Side-chain changes in a nanobody designed against FlgN

The target is the flagellar protein FlgN from an unclassified Curtobacterium.

Target sequence: MGANELSAALWRQREVLDLLLFKYEEEHLLLAAGKSRWIPQATREIETVVDQLRTAALRTSLAMATVGEEWGFPEDGKLGDVVTAAPTEAWKDIFGKHRDALKEQTHHIRQLRDTNDQLLRQALRSTQEMLSALSTPADTYTADGGSDRSTASPALVDTKA

Starting nanobody sequence: QVQLQESGGGLVQAGSSLRLACAATGSDFLFDVMGWYRQAPGKQRGMVAIIRSPGRAYYADSVKGRFTISRDNAKNTVYLQMNSLKPEDTATYYCHAGIFTLDGEGAEYTKYWGQGTQVTVSS

Predicted starting complex, target first:
Amino acid sequence: MGANELSAALWRQREVLDLLLFKYEEEHLLLAAGKSRWIPQATREIETVVDQLRTAALRTSLAMATVGEEWGFPEDGKLGDVVTAAPTEAWKDIFGKHRDALKEQTHHIRQLRDTNDQLLRQALRSTQEMLSALSTPADTYTADGGSDRSTASPALVDTKA
Amino acid sequence: QVQLQESGGGLVQAGSSLRLACAATGSDFLFDVMGWYRQAPGKQRGMVAIIRSPGRAYYADSVKGRFTISRDNAKNTVYLQMNSLKPEDTATYYCHAGIFTLDGEGAEYTKYWGQGTQVTVSS
């Protein structure tokens, strides 16, 4: 029964997105409080959760293919296609609620990620300005002498694509 | 534009080995998932092996212990080492790549496919 597996995969994705939101909120609080010491750890924890999200998304993609075959929509279908094709009102309600929840969670996570990226960039610029004022012209530290490596959200597709 | 180019297919006898390669061009990014699917005449396309970056490989039950997937991120290339080949492994093998994005309605998976390479295993 593909629909049961798809719903289970979507519940797992929603669970992981809630955890990711929490981790971004933790990172935000640390940044706002100037707790630079802890930012590398917060970043690593976010990366761990994003890895879980990728696994959940892959499970969802496989389940979508099964439901598409059973309910009649293309292999590249979206949750809107699932809702439209669902054979009962119960399934339409279930997948409609999944879709609405995922939209809201994604929107919130993107807002926090963007905010945290801005705070990290500000912290990096301030550090580089201070180092430039104090450092010799031949700064031989690696490119990571500041905290710039920890400012990236490397586990998600970035804003540059 | 992204292009996936397969190589290494051919005709071999049962029990032989082959190594497939697939190079991705036209992207400035690493794919989150790369791997191989296959389609035999009269059958649906099915997953053979996929590998995440960073992370684990996943295999179809029918190939576990015989096939090994690996990837070279510097070359943006995925490999499939196929040992102890059986006539049942005869199929067109398609390179697969995907990237996850977080927008719209949760984590989305964008898929890319190669043109396919034929593997034929004679008894």
């Amino acid at each position: 029964m593909g629909a049961n597996e798809l719903s289970a995969a979507l519940w797992r994705q929603r669970e992981v997105l809630d955890l990711l939101l929490f981790k971004y909120e933790e990172e935000h609080l640390l940044l706002a409080a100037g707790k630079s010491r802890w930012i590398p750890q917060a970043t690593r924890e976010i990366e761990t959760v994003v890895d879980q999200l990728r696994t959940a998304a892959l499970r969802t993609s496989l389940a979508m293919a099964t439901v598409g075959e059973e309910w009649g929509f293309p292999e590249d279908g979206k949750l809107g296609d699932v809702v439209t094709a669902a054979p009962t009102e119960a399934w339409k309600d279930i997948f409609g609620k999944h879709r609405d929840a995922l939209k809201e969670q994604t929107h919130h996570i993107r807002q926090l990620r963007d905010t945290n990226d801005q705070l990290l960039r500000q912290a990096l610029r301030s550090t580089q300005e201070m180092l430039s004022a104090l450092s010799t012209p031949a700064d031989t530290y690696t490119a990571d002498g500041g905290s710039d490596r920890s400012t990236a959200s490397p586990a998600l597709v970035d804003t540059k694509a | 534009q992204v292009q996936l180019q397969e190589s290494g297919g051919g005709l071999v006898q049962a029990g032989s080995s082959l190594r497939l390669a697939c190079a991705a061009t036209g992207s400035d990014f690493l794919f989150d998932v790369m791997g191989w699917y296959r389609q035999a005449p009269g059958k649906q396309r099915g997953m053979v092996a996929i590998i995440r970056s960073p992370g684990r490989a996943y295999y179809a039950d029918s190939v576990k212990g015989r096939f090994t997937i690996s990837r070279d991120n510097a070359k943006n290339t995925v490999y499939l080492q196929m040992n102890s080949l059986k006539p049942e492994d005869t199929a067109t093998y398609y390179c697969h790549a995907g990237i996850f994005t977080l927008d719209g309605e949760g984590a989305e998976y964008t898929k890319y496919w190669g043109q396919g390479t034929q593997v034929t295993v004679s008894s």

All structures and binding outcomes described here are computed predictions rather than measurements.

The first design carries I50N (numbering runs sequentially along each chain), replacing a CDR2 isoleucine that rests against target Leu58. The I50N variant is predicted to bind more weakly than the starting nanobody, which remains the reference. Its placement on the target is uncertain, but a polar amide is probably a poor partner for the leucine.

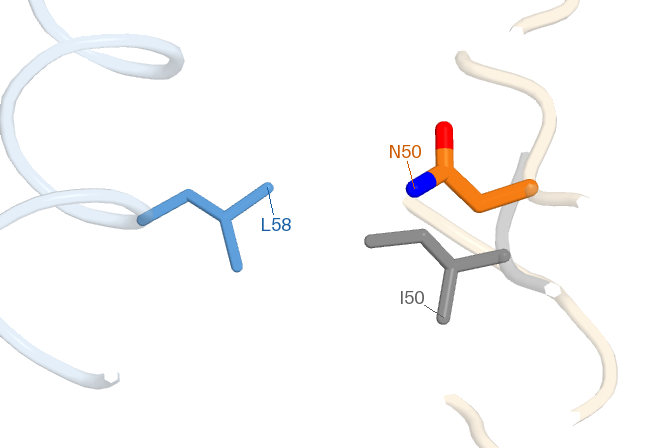
I50N beside target Leu58, with the old side chain gray, the new one orange and the target blue. The close-ups each come from a single predicted structure, whose polar contacts are dashed; the description keeps to bonds found in a majority of the models.

G104A/G106E replaces two CDR3 glycines: Gly104 grazes target Lys103 and Thr106, and Gly106 makes a backbone hydrogen bond to target Thr106. The pair is a predicted gain for binding and becomes the reference. Ala104 makes a backbone hydrogen bond to target Arg110, and Glu106 lies against target Lys103. Binder Asp103 gains a salt bridge to target Arg113 and binder Ala107 a backbone hydrogen bond to target Thr106, while binder Leu102 and Glu105 leave target Thr106 and Arg99, respectively. Replacing flexible glycines may settle the loop, though neither mutation is tested alone.

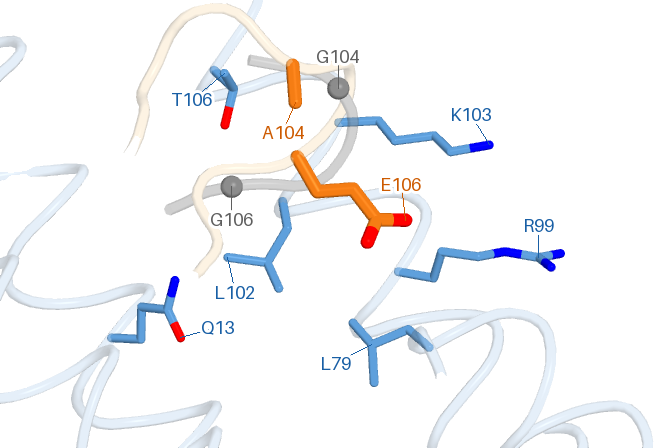
G104A/G106E near target Arg99, Lys103 and Thr106.

F100N/D103I/E106D alters CDR3 where Phe100 covers target Leu53, Arg54 and Ala57, Asp103 pairs with target Arg113, and Glu106 meets target Lys103. Scoring this design suggests much poorer binding, and it is set aside. No reliable complex emerges. Losing the aromatic ring is a plausible cause, but the other mutations may contribute.

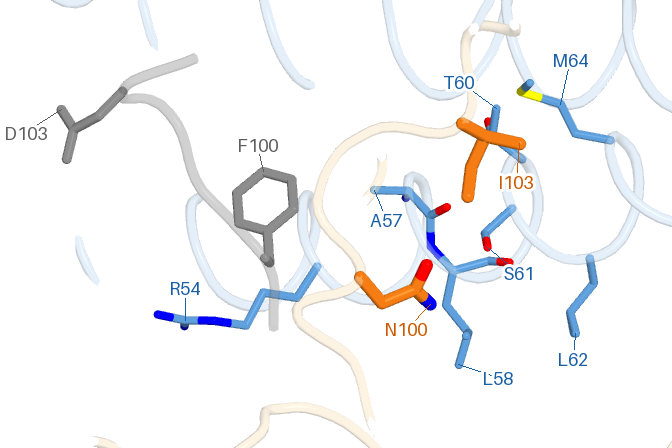
F100N and D103I laid onto the reference pose, with target Arg54, Ala57 and Leu58.

A107L/Y109R also falls in CDR3. Ala107 makes backbone hydrogen bonds to target Gln13 and Thr106, while Tyr109 lies across target Ala57 and Leu58 and hydrogen-bonds to the backbone of target Arg54. This variant is modelled as a far weaker binder than the reference, without a dependable pose. Leucine may crowd a close backbone approach, and arginine may suit the nonpolar patch less well than a ring does.

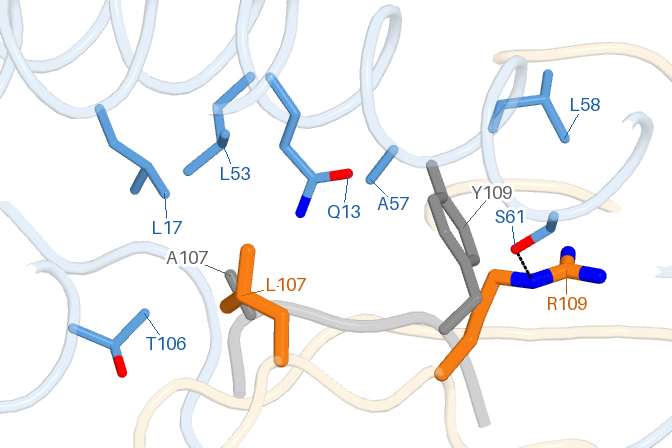
A107L/Y109R with target Gln13, Leu53, Ala57 and Leu58.

G98A adds a methyl group at the base of CDR3, where the glycine has no lasting contact with the target. The mutation is a computed gain for binding and is carried forward. Ala98 makes no lasting contact either, so the contacts do not explain the result. Alanine may help by restricting the loop's conformations.

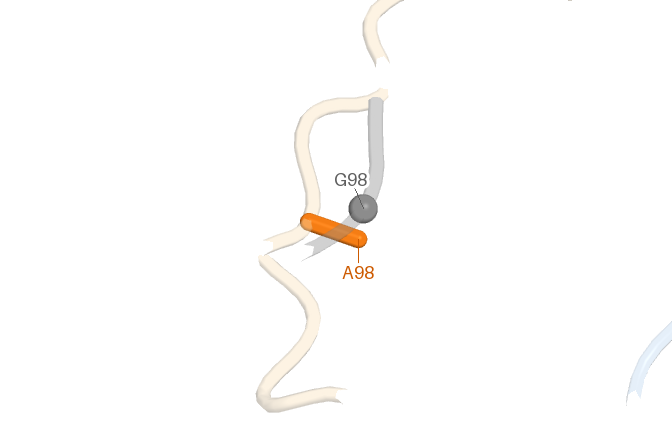
G98A, with no target residue near enough to be drawn.

R52T/L102F/E106G spans two loops. In CDR2, Arg52 forms a salt bridge with target Asp51, hydrogen-bonds to target Thr55 and leans on target Leu58. In CDR3, Leu102 touches target Leu20 and Ile109, with a backbone hydrogen bond to target Arg110, and Glu106 now meets target Leu79 and Lys103 and pairs with target Arg99. Scoring the combination suggests better binding, making it the new reference.

The pose shifts, and Phe102 settles among target Leu17, Leu53, Thr106, Ile109, Arg110 and Leu156, while binder Ala107 reaches target Leu53. Thr52 and Gly106 hardly engage the target, and binder Asp103, Ala104 and Glu105 lose their interactions with target Arg113, Arg110 and Lys103, respectively. A ring filling this largely hydrophobic pocket may outweigh the lost polar bonds, although the credit belongs to the set.

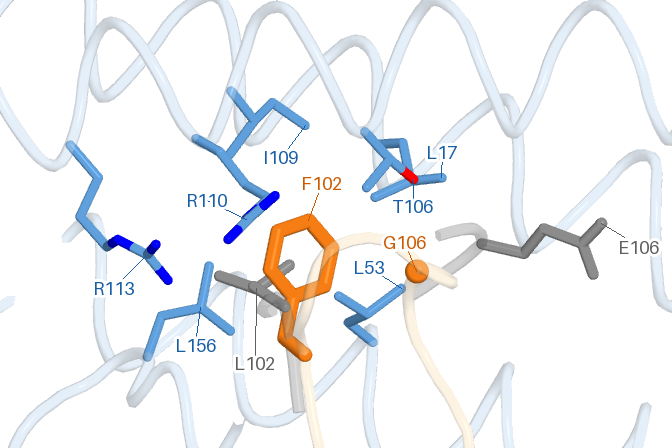
L102F and E106G with target Leu17, Leu53, Ile109 and Leu156.

Y58I/D103E changes a CDR2 tyrosine lying on target Leu58 and a CDR3 aspartate that now only skims target Thr106, Arg110 and Asp158. The variant is predicted to bind about as well as the reference and is not adopted. Both new side chains make only glancing contacts, and binder Val33 leaves target Leu58. A new salt bridge from binder Glu105 to target Arg99 and a backbone hydrogen bond from binder Phe102 to target Arg110 may compensate.

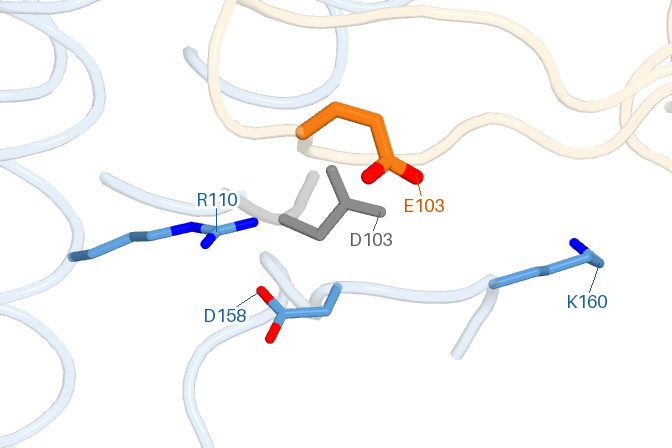
D103E near target Arg110, Asp158 and Lys160.

E105H removes a negative charge from a CDR3 position with no persistent target partner. It is binding-neutral in the prediction, and the glutamate stays. Histidine finds no partner either, which probably explains the tolerance.

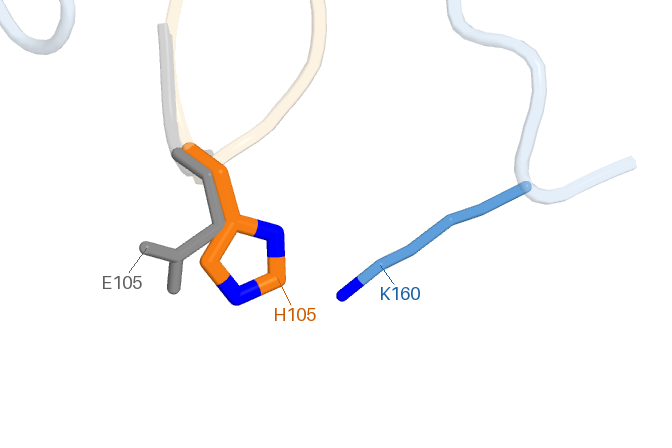
E105H with target Lys160.

Y58M/K111Y replaces the CDR2 tyrosine on target Leu58 and a CDR3 lysine that hydrogen-bonds to target Ser61. Scoring the pair suggests poorer binding, so the reference stands. Met58 lies against target Leu62 instead, while Tyr111 keeps the hydrogen bond and also touches target Asp76. These contacts offer no clear reason for the loss.

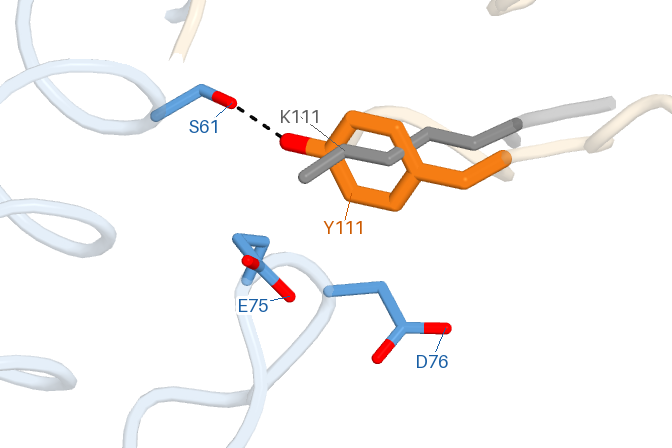
K111Y among target Ser61, Glu75 and Asp76.

E108G removes a CDR3 side chain that forms a salt bridge with target Lys78. The variant is essentially no different from the reference in predicted binding and is not kept. Gly108 merely brushes target Ala57. The ion pair seems to contribute little, as is common where water competes for the charges.

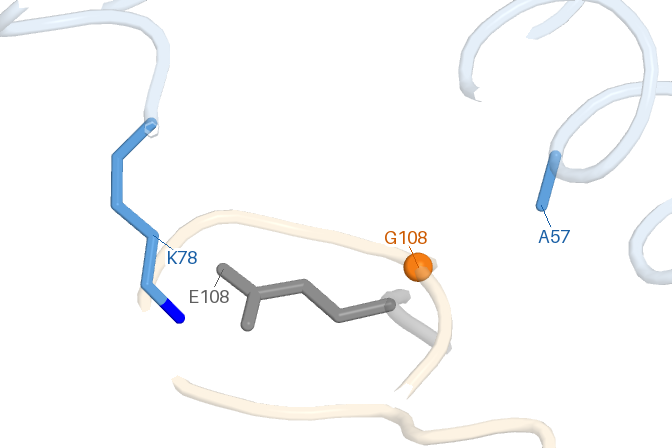
E108G with target Ala57 and Lys78.

In T101Y/Y109T, the CDR3 residues replaced are Thr101, which touches target Thr159, and Tyr109, which engages target Ala57, Leu58 and the Arg54 backbone. The pair is a large predicted loss for binding and is dropped. Its bound geometry is unresolved. Both designs lacking Tyr109 fare badly, hinting that it matters, but each carries a second mutation that adds bulk.

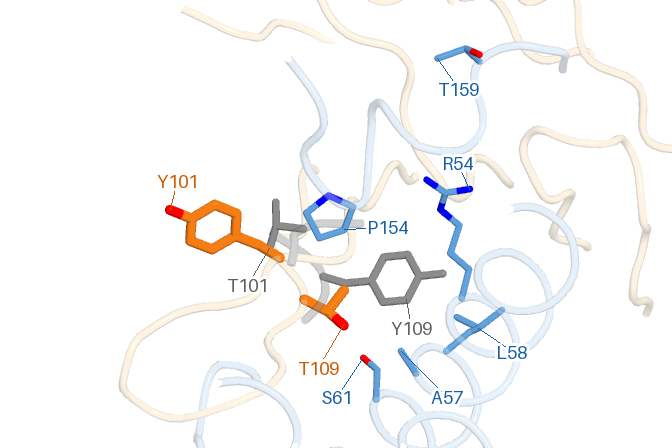
T101Y/Y109T with target Arg54, Ala57, Leu58 and Thr159.

F100E changes only the CDR3 ring that covers target Leu53, Arg54 and Ala57. Scoring F100E suggests much poorer binding, and phenylalanine is retained. Although glutamate could in principle pair with the arginine, no trustworthy pose results. This stretch of helix apparently needs a broad nonpolar partner, consistent with the earlier design containing F100N.

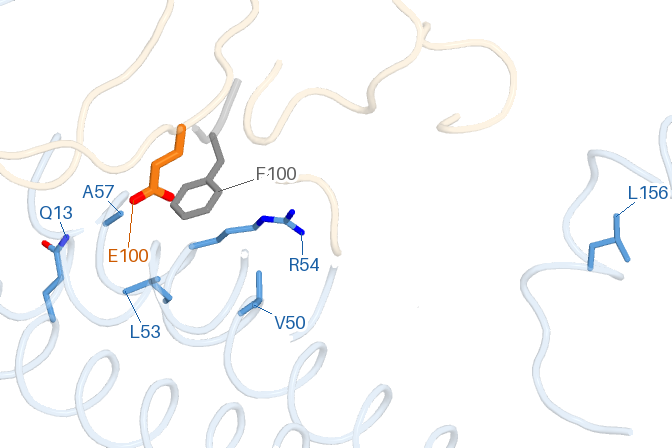
F100E beside target Leu53, Arg54 and Ala57.

I50A/F102Y shortens the CDR2 isoleucine, now against target Leu58 and Leu62, and adds a hydroxyl to the CDR3 ring in the pocket around target Ile109. The variant is expected to bind far more weakly than the reference, and it cannot be placed with confidence. Lost hydrophobic contact at binder position 50 would agree with I50N, but burying a hydroxyl could also be costly.

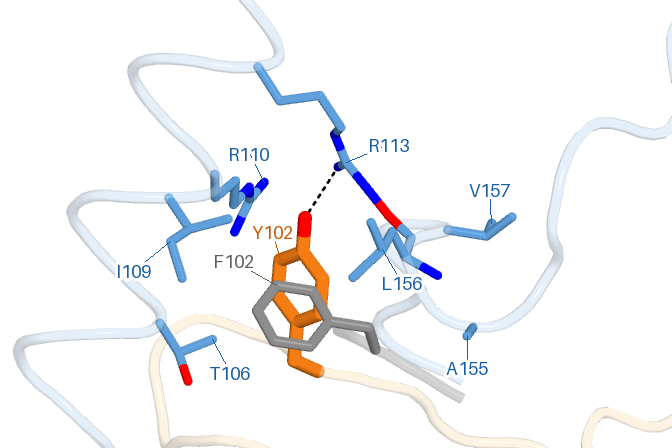
F102Y with target Thr106, Ile109, Arg110 and Leu156.

T52R/A104G/G106R restores two starting residues and adds an arginine to CDR3. The outgoing residues touch only lightly: Thr52 at target Leu58, Ala104 at target Thr106 and Arg110, and Gly106 at target Thr106. The set is a large computed loss for binding and is discarded. Arg52 regains target Thr55 and Leu58 but not its salt bridge, and Gly104 and Arg106 remain peripheral. Binder Phe102 trades target Leu156 for Leu20, and binder Ala107 gains a backbone hydrogen bond to target Gln13. These shifts hardly explain so large a loss, though a looser loop or added charge near basic target residues might contribute.

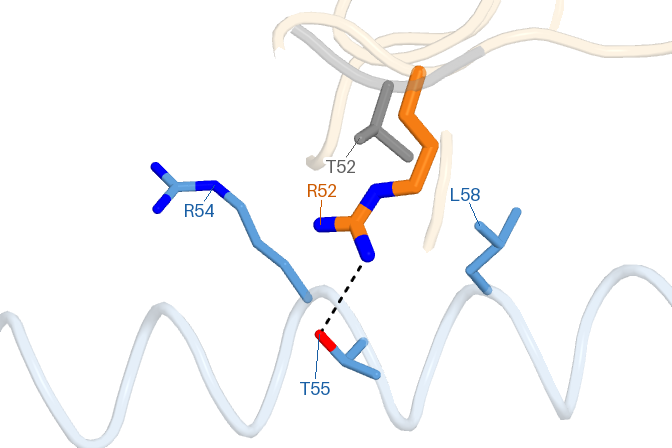
T52R near target Arg54, Thr55 and Leu58.

F102K replaces the CDR3 ring enclosed by target Leu17, Leu53, Thr106, Ile109, Arg110 and Leu156. Scoring F102K suggests much poorer binding, leaving the reference unchanged. Lys102 loses this packing and sits near the like charge of target Arg113. Binder Val33 and Ile50 both leave target Leu58, although binder Tyr37 and Ala107 gain contacts with target Glu75 and Gln13, respectively. An unfilled pocket and charge repulsion are the likely causes.

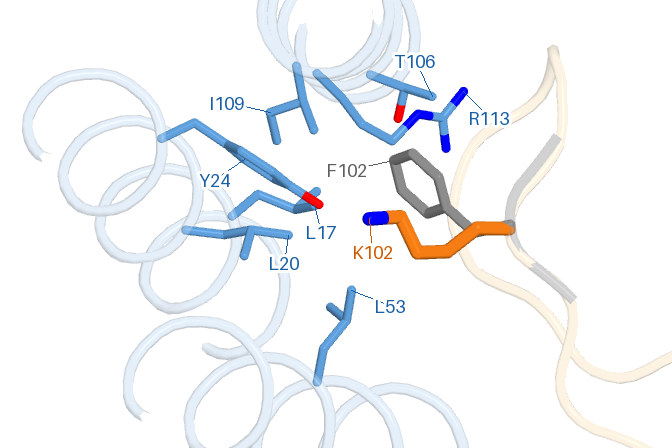
F102K with target Leu17, Leu53, Ile109 and Arg113.

A104L/A107H/E108R alters CDR3 where Ala104 grazes target Thr106 and Arg110, Ala107 sits against target Leu53, and Glu108 pairs with target Lys78. The variant is predicted to be a far weaker binder than the reference, and its pose is uncertain. Histidine, like leucine earlier, may be too large for binder position 107, and Arg108 may repel the target lysine, but the effects cannot be separated.

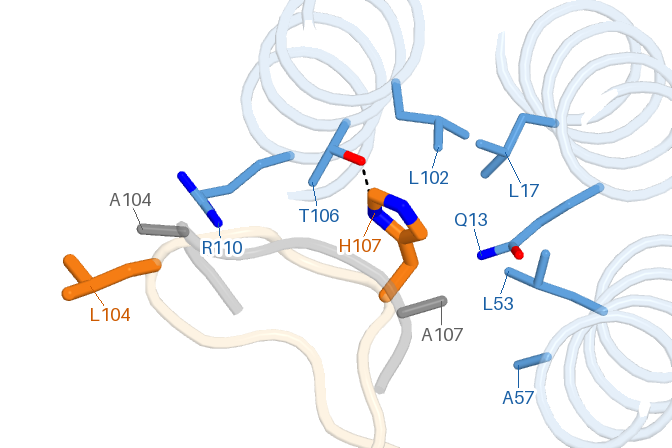
A104L and A107H with target Gln13, Leu53, Thr106 and Arg110.

The best design overall carries R52T/G98A/L102F/G104A, with binder position 106 back at glycine. It is predicted to bind far better than the starting nanobody, through a confidently modelled interface.

Final nanobody sequence: QVQLQESGGGLVQAGSSLRLACAATGSDFLFDVMGWYRQAPGKQRGMVAIITSPGRAYYADSVKGRFTISRDNAKNTVYLQMNSLKPEDTATYYCHAAIFTFDAEGAEYTKYWGQGTQVTVSS

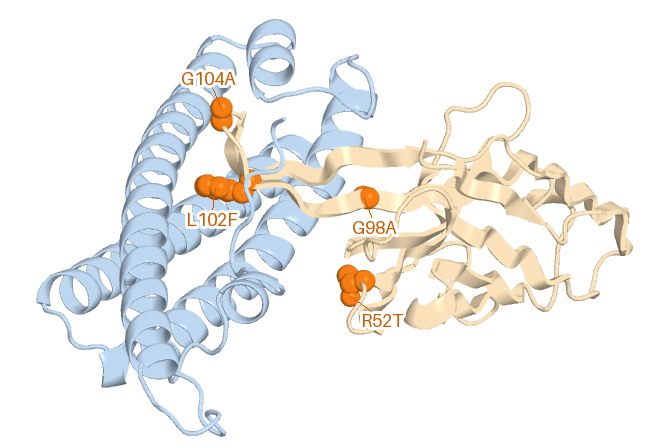
The final complex, with the target pale blue, the binder pale orange and side chains that differ from the start as orange spheres.

The predictions favor a binder that presents hydrophobic side chains to the FlgN helices. Single mutations give the clearest support to binder Phe100, over target Leu53, Arg54 and Ala57, to binder Phe102, in the pocket lined by target Leu17, Leu53, Ile109 and Leu156, and to binder Ile50, against target Leu58. Alanine is also favored at binder position 98, despite having no steady target partner. Combined mutations more tentatively support keeping the nanobody's aromatic Tyr109 and its small Ala107, Ala104 and Thr52.

The binder's acidic residues appear less important, since designs containing D103E, E105H or E108G leave predicted binding about the same. The changes to avoid, on these predictions, are a charged residue in place of either phenylalanine, a polar residue at binder position 50 and, less certainly, a bulky one at binder position 107.